Scientist: The target is a TfoX N-terminal domain-containing protein from a Chloroflexota bacterium: MSDGKKAYEELRDMLVITERVTPRQMFGSPNLMANGYAFAALYHDDLLVKLKPEDYAEAMTLEGAKAFDPMETGKPMTGWLTIPSYHADDWEKYARAALEYIREMPPKKPRKKATKPQRL

The starting design is a 66-residue minibinder: SIADEDLREAKRLYREARRLLAAGRADPERVIRALEFAYILIADVDERENREMARKIERLIAEIRQ

Backbone model:
């Protein structure tokens, strides 16, 4: 088991116990969901997270952290970055920041119309 | 919204994957991993465009692996 996989599984288990997150495995790619959004994943040996601008800027100061551009198009995916497993001690901080960010978003579910006129 | 941004990014990843594969320059393993992430972003959103793009992504992954 890779160092990143071990650290990710520990992070996953901690967040499942302490938060309402849903772990998923798709095509062999583990990820974490909340409020119907993915906020974290294991990408190769790195933690992949979506961060709001302030936290993104902080995380980018970590050596080896980089904007997520998986096919090297030159246009990274906005807000997504990878953090190497040699920073695994920082992974909980940034995963929780990503979770907080996703929880600030509007609910996905459509609203229902509520009321019809009454006769008097 | 994050859902609209995620769909836009998934569509972009799909287009780039198609382009690299057509040019014969794709690393298949890298393209599959990027497409898997695109699917993760959009597959749980119950909207027609998301379902259609998720289906295209699934088919392309299957084609690459044949």
């Amino acid at each position: 088991m890779s160092d990143g996989k071990k650290a990710y599984e520990e992070l996953r288990d901690m967040l499942v116990i302490t938060e309402r997150v849903t772990p998923r495995q798709m095509f062999g790619s583990p990820n974490l969901m909340a409020n119907g959004y993915a906020f974290a994943a294991l990408y190769h040996d790195d933690l992949l997270v979506k961060l709001k601008p302030e936290d993104y800027a902080e995380a980018m100061t970590l050596e080896g952290a980089k904007a997520f551009d998986p096919m090297e198009t030159g246009k990274p995916m906005t807000g997504w970055l990878t953090i190497p497993s040699y920073h695994a001690d920082d992974w909980e901080k940034y995963a929780r920041a990503a979770l907080e960010y996703i929880r600030e978003m509007p609910p996905k579910k459509p609203r229902k119309k509520a009321t019809k006129p009454q006769r008097l | 919204s994050i859902a609209d941004e995620d769909l836009r990014e998934a569509k972009r990843l799909y287009r780039e994957a198609r382009r690299l594969l057509a040019a014969g320059r794709a690393d298949p393993e890298r393209v599959i991993r990027a497409l898997e992430f695109a699917y993760i972003l959009i597959a749980d959103v119950d909207e027609r465009e998301n379902r259609e793009m998720a289906r295209k992504i699934e088919r392309l992954i299957a084609e690459i692996r044949q």

Where does it sit?

Colleague: Mainly its first two helices lie across the target's strands and loops. Binder Phe37 rests against target Leu48, Phe68, Met77 and Trp80, with the target's Phe27 loop on one side and its Pro70 loop on the other. All structures and binding changes here are computed, not measured.

Scientist: The first round is Arg33Tyr, in binder helix 2, where arginine only grazes target Ser29, Leu42, Tyr43 and His44. What happens?

Colleague: Predicted binding is improved, and this becomes the parent, the design to beat. Tyrosine hydrogen-bonds to target Ser29 and packs against Tyr43 and Phe68, so it probably fills the space better.

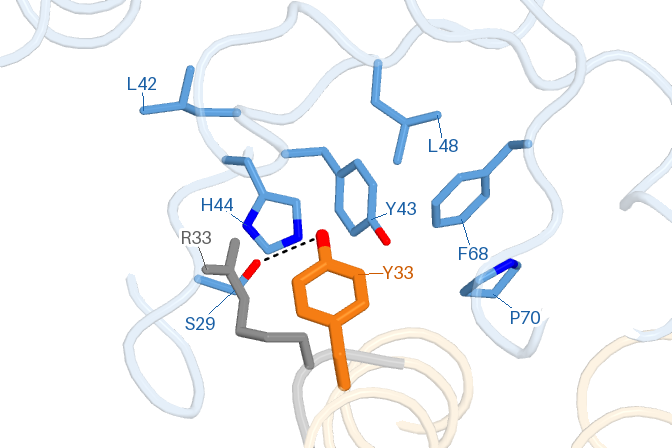
Arg33Tyr near target Ser29, Tyr43 and Phe68, with the old side chain gray, the new one orange and target residues blue. Here and below, any dashes link polar atoms that lie close in one sampled model; the text goes by what most predictions agree on, which may be fewer bonds.

Scientist: And Ile2Arg, in helix 1? The isoleucine touches target Tyr37, Tyr101, Ile102 and Met105.

Colleague: It is predicted to bind better and becomes the parent. Arginine keeps most of that packing, reaches target Lys50 and hydrogen-bonds to the backbone of Ala38. A greasy stem with a polar tip seems to suit this spot, although binder Tyr33 loses its hydrogen bond.

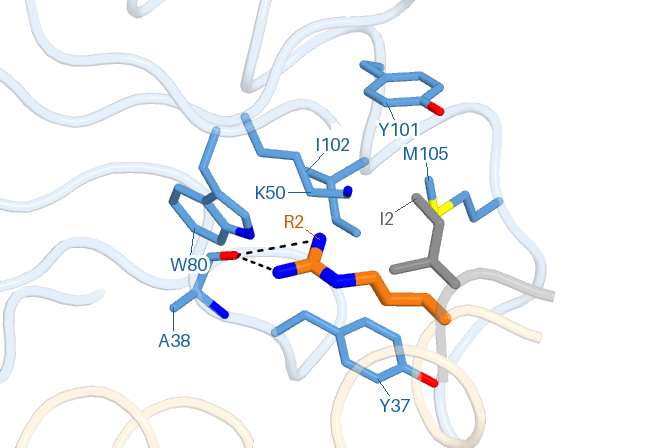
Ile2Arg beside target Tyr37, Ala38, Lys50 and Ile102.

Scientist: What about Glu5Pro? That helix 1 glutamate forms a salt bridge with target Lys50.

Colleague: Predicted binding is unchanged, so the parent stays. Proline makes no lasting contact, but binder Asp4 and Asp6 pair with target Lys108, perhaps offsetting the lost bridge.

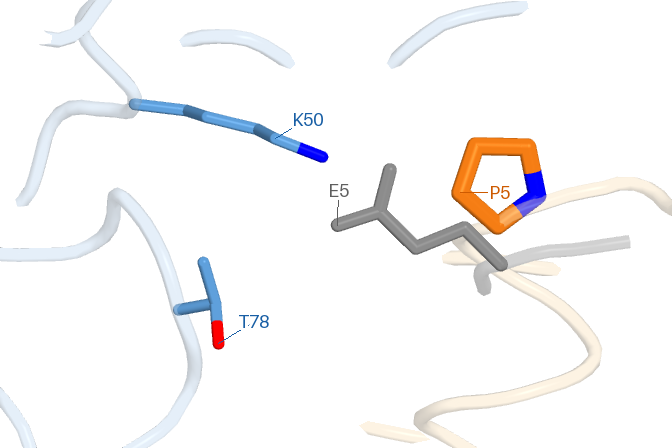
Glu5Pro near target Lys50 and Thr78.

Scientist: Phe37Tyr adds a hydroxyl to the ring lying against target Leu48, Phe68, Met77 and Trp80. How does it fare?

Colleague: Predicted binding is sharply reduced, and the mutation is dropped. Tyrosine has the same neighbors, so the contacts alone don't explain it. Possibly the hydroxyl crowds this hydrophobic pocket or gives up water without finding a partner.

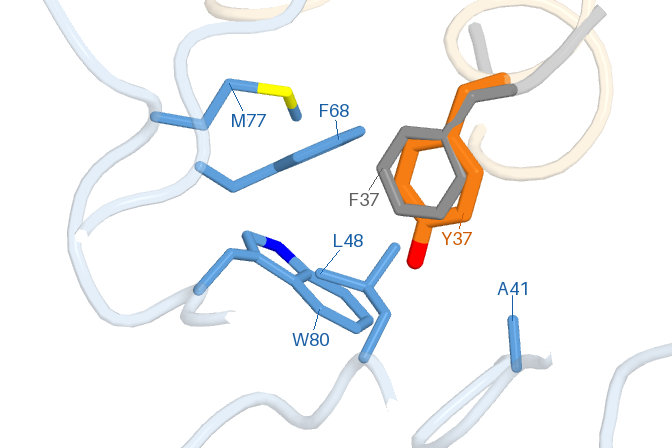
Phe37Tyr among target Leu48, Phe68, Met77 and Trp80.

Scientist: Take Glu5Gln/Glu9Arg, in helix 1. Glu5 pairs with target Lys50, and Glu9 lies against target Met77.

Colleague: The pair is predicted to bind far worse and is discarded. Gln5 loses the bridge, while Arg9 still touches Met77 but brings positive charge close to Lys50. Repulsion is plausible, though the two mutations aren't separated.

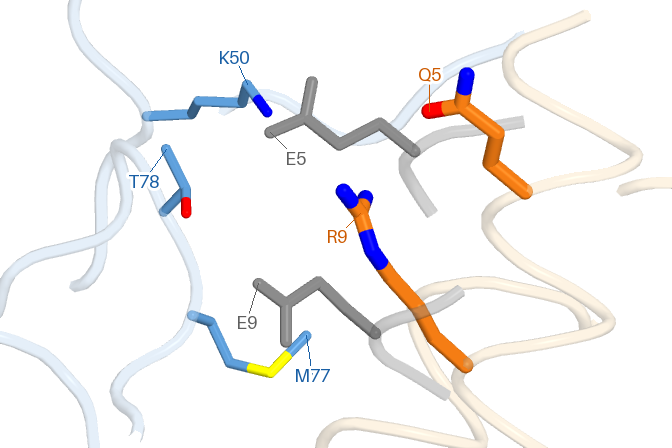
Glu5Gln/Glu9Arg near target Lys50, Met77 and Thr78.

Scientist: How about Tyr33Lys/Glu58Met? Tyr33 now rests on target Tyr43, and Glu58, in helix 3, has no stable contact.

Colleague: Together they are predicted to boost binding, and both enter the parent. Lys33 hydrogen-bonds to target Ser29 and lies along Tyr43 and His44, while Met58 reaches target Phe27. Either the polar bond or the added hydrophobic cover could be responsible.

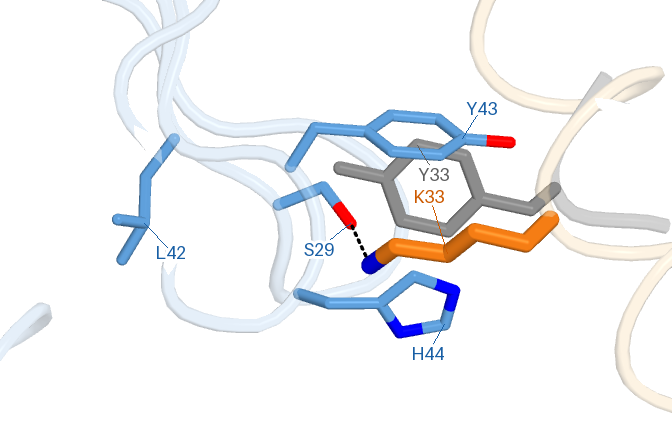
Tyr33Lys beside target Ser29, Tyr43 and His44.

Scientist: Then Arg2Glu/Asp44Ser? Arg2 has its packing and its bond to target Ala38, and Asp44, in a binder loop, makes a backbone hydrogen bond to target Lys108.

Colleague: Predicted binding is reduced, so neither is kept. Glu2 pairs with target Lys50 but loses Ala38 and Ile102, and binder Glu5 loses its own bridge. Ser44 shifts to target Met33 and Gly36. The new salt bridge may merely replace an existing one, but either mutation could carry the cost.

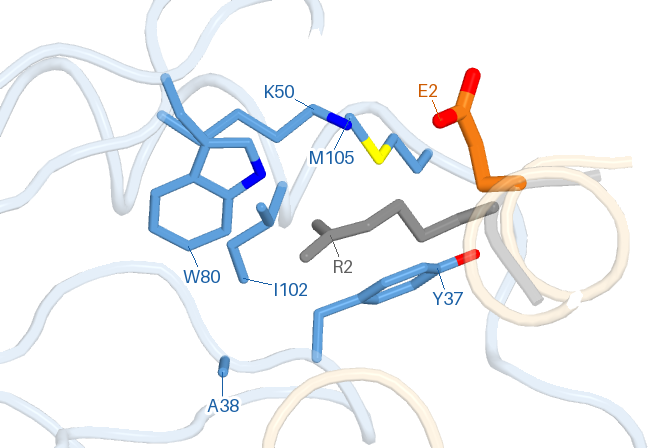
Arg2Glu near target Tyr37, Ala38, Lys50 and Met105.

Scientist: What does Arg30Gln/Met58Arg do? Arg30, in helix 2, touches target Pro70 and pairs with Glu72, while Met58 touches target Phe27.

Colleague: Predicted binding is about the same, and the parent stands. Gln30 trades the salt bridge for a hydrogen bond to the Pro70 backbone, and Arg58 still lies against Phe27. Both positions appear tolerant.

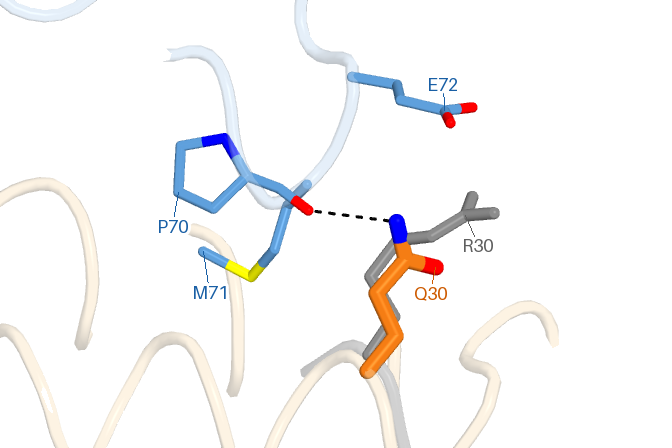
Arg30Gln beside target Pro70, Met71 and Glu72.

Scientist: And Ile40Val, where helix 2 meets target Met26 and Asn31?

Colleague: Predicted binding is unchanged, so isoleucine stays. Valine reaches both residues, suggesting that the extra carbon adds little.

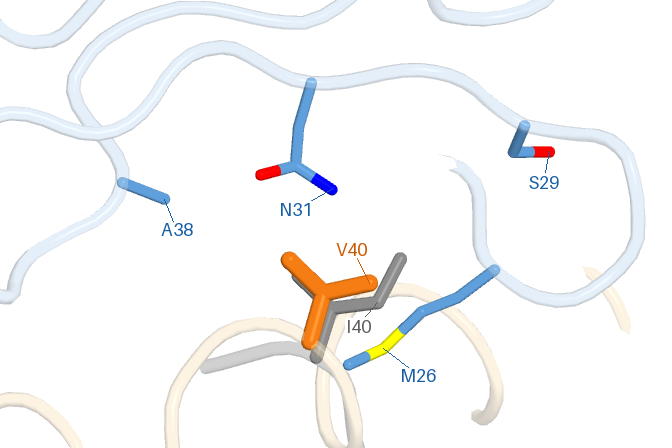
Ile40Val near target Met26, Ser29 and Asn31.

Scientist: Arg48Pro changes a helix 3 residue with no persistent target contact. Any effect?

Colleague: Predicted binding holds level, and the parent is retained. Proline doesn't engage the target either, and the helix apparently accommodates it here.

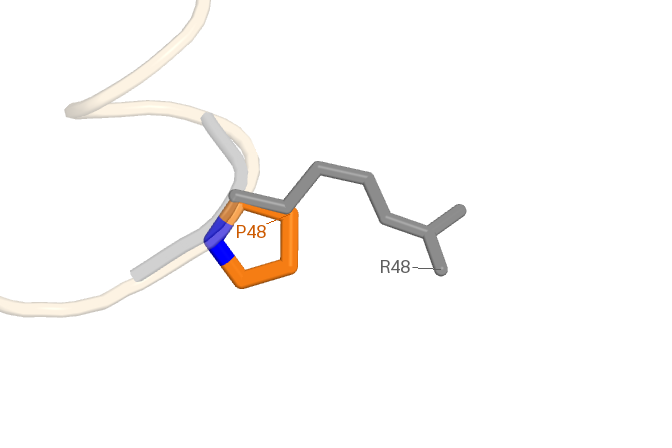
Arg48Pro, with no target residue close enough to draw.

Scientist: What of Asp4Glu, in helix 1? The aspartate has no regular partner on the target.

Colleague: Predicted binding is unchanged, and Asp4 remains. Glutamate carries the same charge, and its extra length finds no partner.

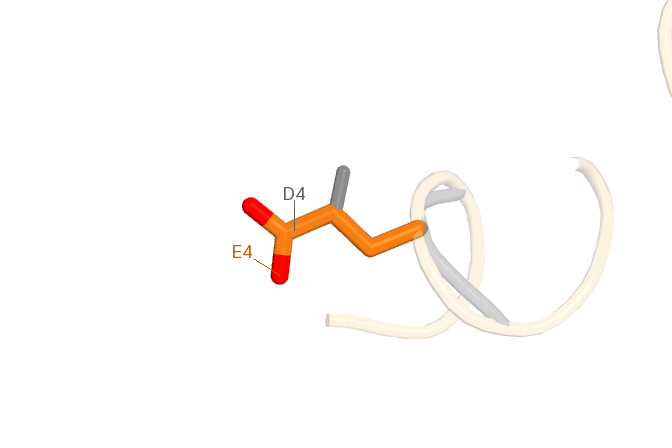
Asp4Glu, with no target residue within drawing range.

Scientist: Consider Lys33Leu. The lysine bonds to target Ser29 and lies along Tyr43 and His44.

Colleague: It is predicted to diminish binding, so lysine stays. Leucine keeps the packing but cannot bond to Ser29, and binder Ala34 loses its backbone hydrogen bond to target Tyr43. This position seems to prefer a polar tip that fits, as lysine and tyrosine can offer.

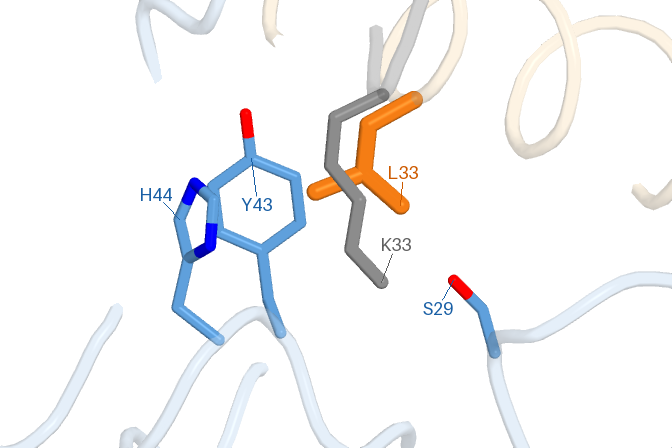
Lys33Leu beside target Ser29, Tyr43 and His44.

Scientist: And Glu5Ile/Tyr39Gly? Glu5 bridges to target Lys50, and Tyr39, in helix 2, covers target Met26 and Phe27.

Colleague: This design is predicted to bind worse and is set aside. Ile5 makes no lasting contact, and Gly39 hardly reaches Phe27. Since proline was tolerated at position 5, I suspect the lost ring or glycine's loosening of the helix, but neither mutation is isolated.

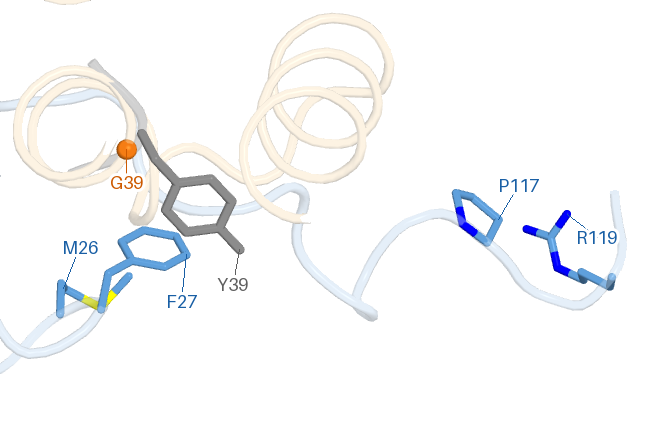
Tyr39Gly near target Met26 and Phe27.

Scientist: What about Arg30Leu, replacing the residue that touches target Pro70 and pairs with Glu72?

Colleague: Predicted binding is unchanged, leaving the parent in place. Leucine only brushes target Tyr43, Pro70 and Met71, so the salt bridge appears dispensable.

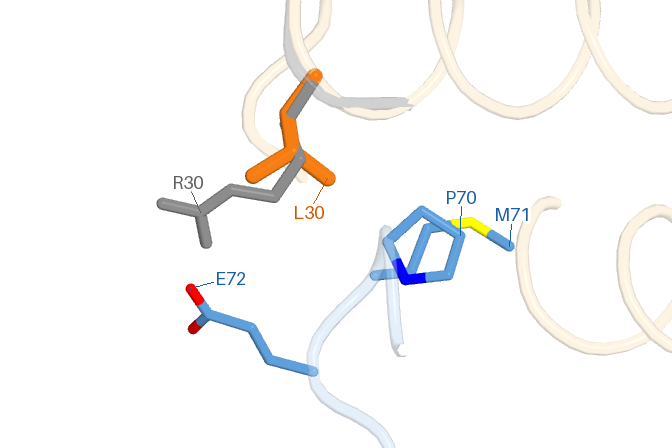
Arg30Leu near target Pro70, Met71 and Glu72.

Scientist: Ala34Leu is a turn further along helix 2. Alanine sits against target Pro70 and Met71, its backbone bonded to Tyr43. How does that go?

Colleague: Predicted binding is greatly reduced, and alanine is kept. Leucine still touches Pro70 and Met71, but the Tyr43 bond disappears, and binder Arg12, Leu13 and Ala17 lose packing on the same target loop. The extra bulk probably wedges the surfaces apart.

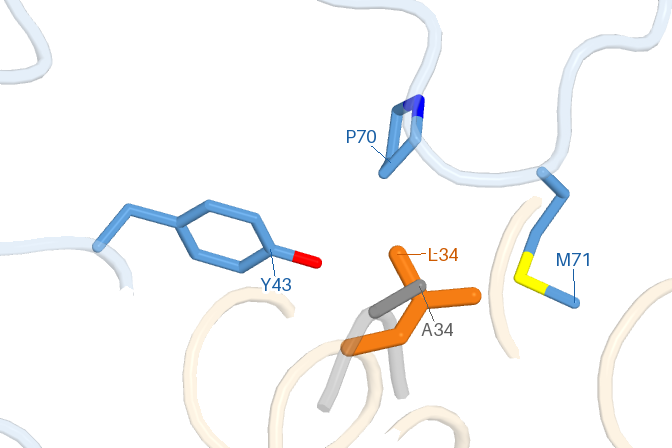
Ala34Leu against target Tyr43, Pro70 and Met71.

Scientist: How does Glu9Arg/Ala17Asp compare? These helix 1 residues touch target Met77 and Met71, respectively.

Colleague: It is predicted to bind much worse and is not kept. Arg9 gains a hydrogen bond to the backbone of target Thr78 but again approaches Lys50, while Asp17 puts a charge against hydrophobic Met71. Both designs with Arg9 fare badly, which casts suspicion on it, though it never appears alone.

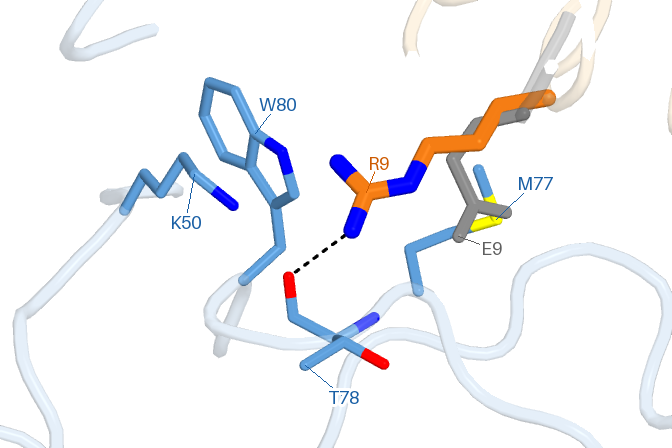
Glu9Arg near target Lys50, Met77 and Thr78.

Scientist: And Arg30Met/Val31Asn, in helix 2? Arg30 meets target Pro70 and Glu72, and Val31 touches target Met71.

Colleague: Predicted binding is essentially unchanged, so the parent continues. Met30 lies along all three, while Asn31 only skims Met71. Added packing may balance the losses, or these contacts may matter little.

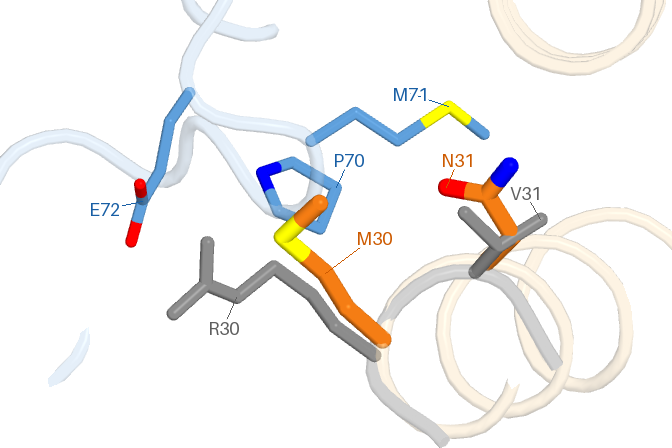
Arg30Met/Val31Asn beside target Pro70, Met71 and Glu72.

Scientist: What about Asp4Glu/Asn50Pro, in helices 1 and 3? Neither original residue holds a target contact.

Colleague: Predicted binding is no different, and neither is adopted. The replacements also stay clear of the target, which likely explains it.

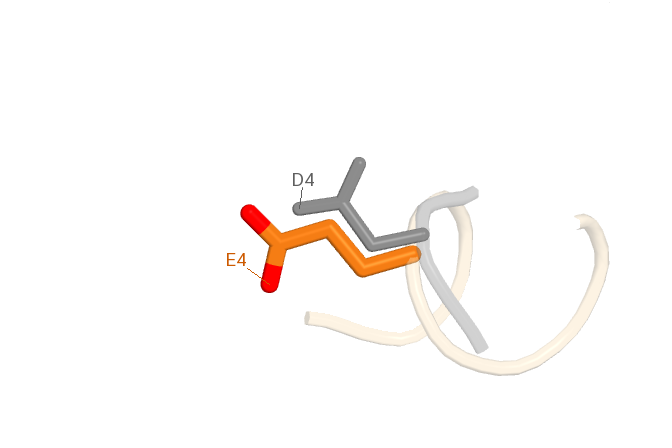
Asp4Glu, shown without target residues because none is near enough.

Scientist: And Asp46Asn? This loop aspartate lightly touches target Arg111, Lys112 and Lys113.

Colleague: Predicted binding is unchanged, and the parent stays. Asparagine rests against Arg111, so a negative charge seems unnecessary beside this basic stretch.

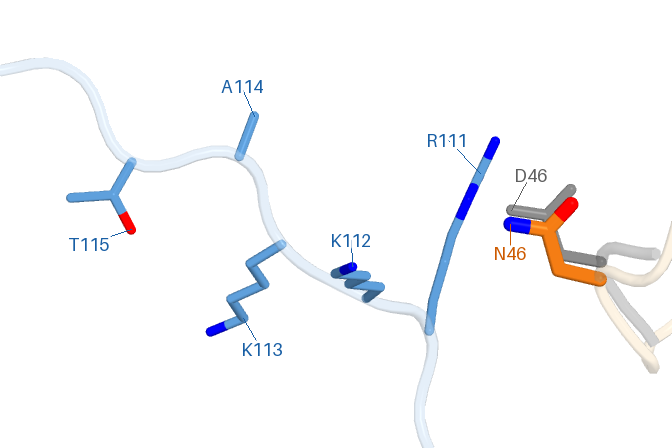
Asp46Asn near target Arg111, Lys112 and Lys113.

Scientist: Which design comes out best overall?

Colleague: The parent from the sixth round, carrying Ile2Arg/Arg33Lys/Glu58Met relative to the start. It is predicted to bind far better than the starting design, with a confidently modelled interface: SRADEDLREAKRLYREARRLLAAGRADPERVIKALEFAYILIADVDERENREMARKIMRLIAEIRQ

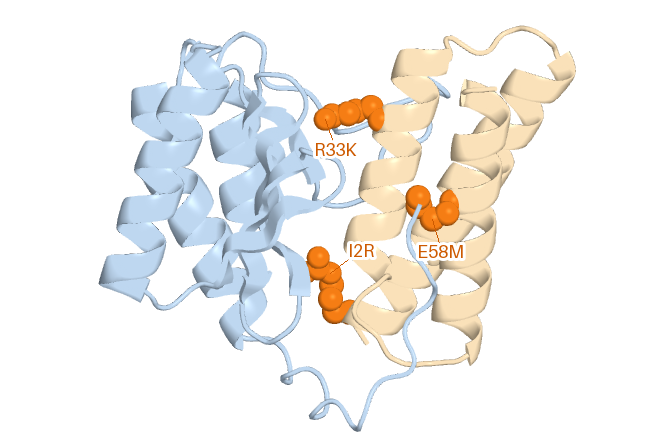
The whole final complex, with the target pale blue, the binder pale orange and side chains that differ from the start as orange spheres.

Scientist: So what does this target want from a binder?

Colleague: The predictions favor a close hydrophobic fit along helix 2: binder Phe37 in the pocket of target Leu48, Phe68, Met77 and Trp80, and a small Ala34 against target Pro70 and Met71. Around that core they favor long side chains with polar tips, binder Arg2 reaching the backbone of target Ala38 and binder Lys33 reaching target Ser29. Covering target Phe27 with binder Tyr39 and Met58 may help, though that evidence comes from paired mutations, and arginine also seems acceptable at 58.

They argue against a hydroxyl at binder position 37, bulk at 34 and leucine at 33. Less certainly, they disfavor glycine at 39, a positive charge at 9 near target Lys50, and an acid at 17 against target Met71. Binder positions 4, 30, 46, 48 and 50 tolerate the substitutions tried, as 40 does valine, and the salt bridges from 5 and 30 can each be lost with little predicted cost.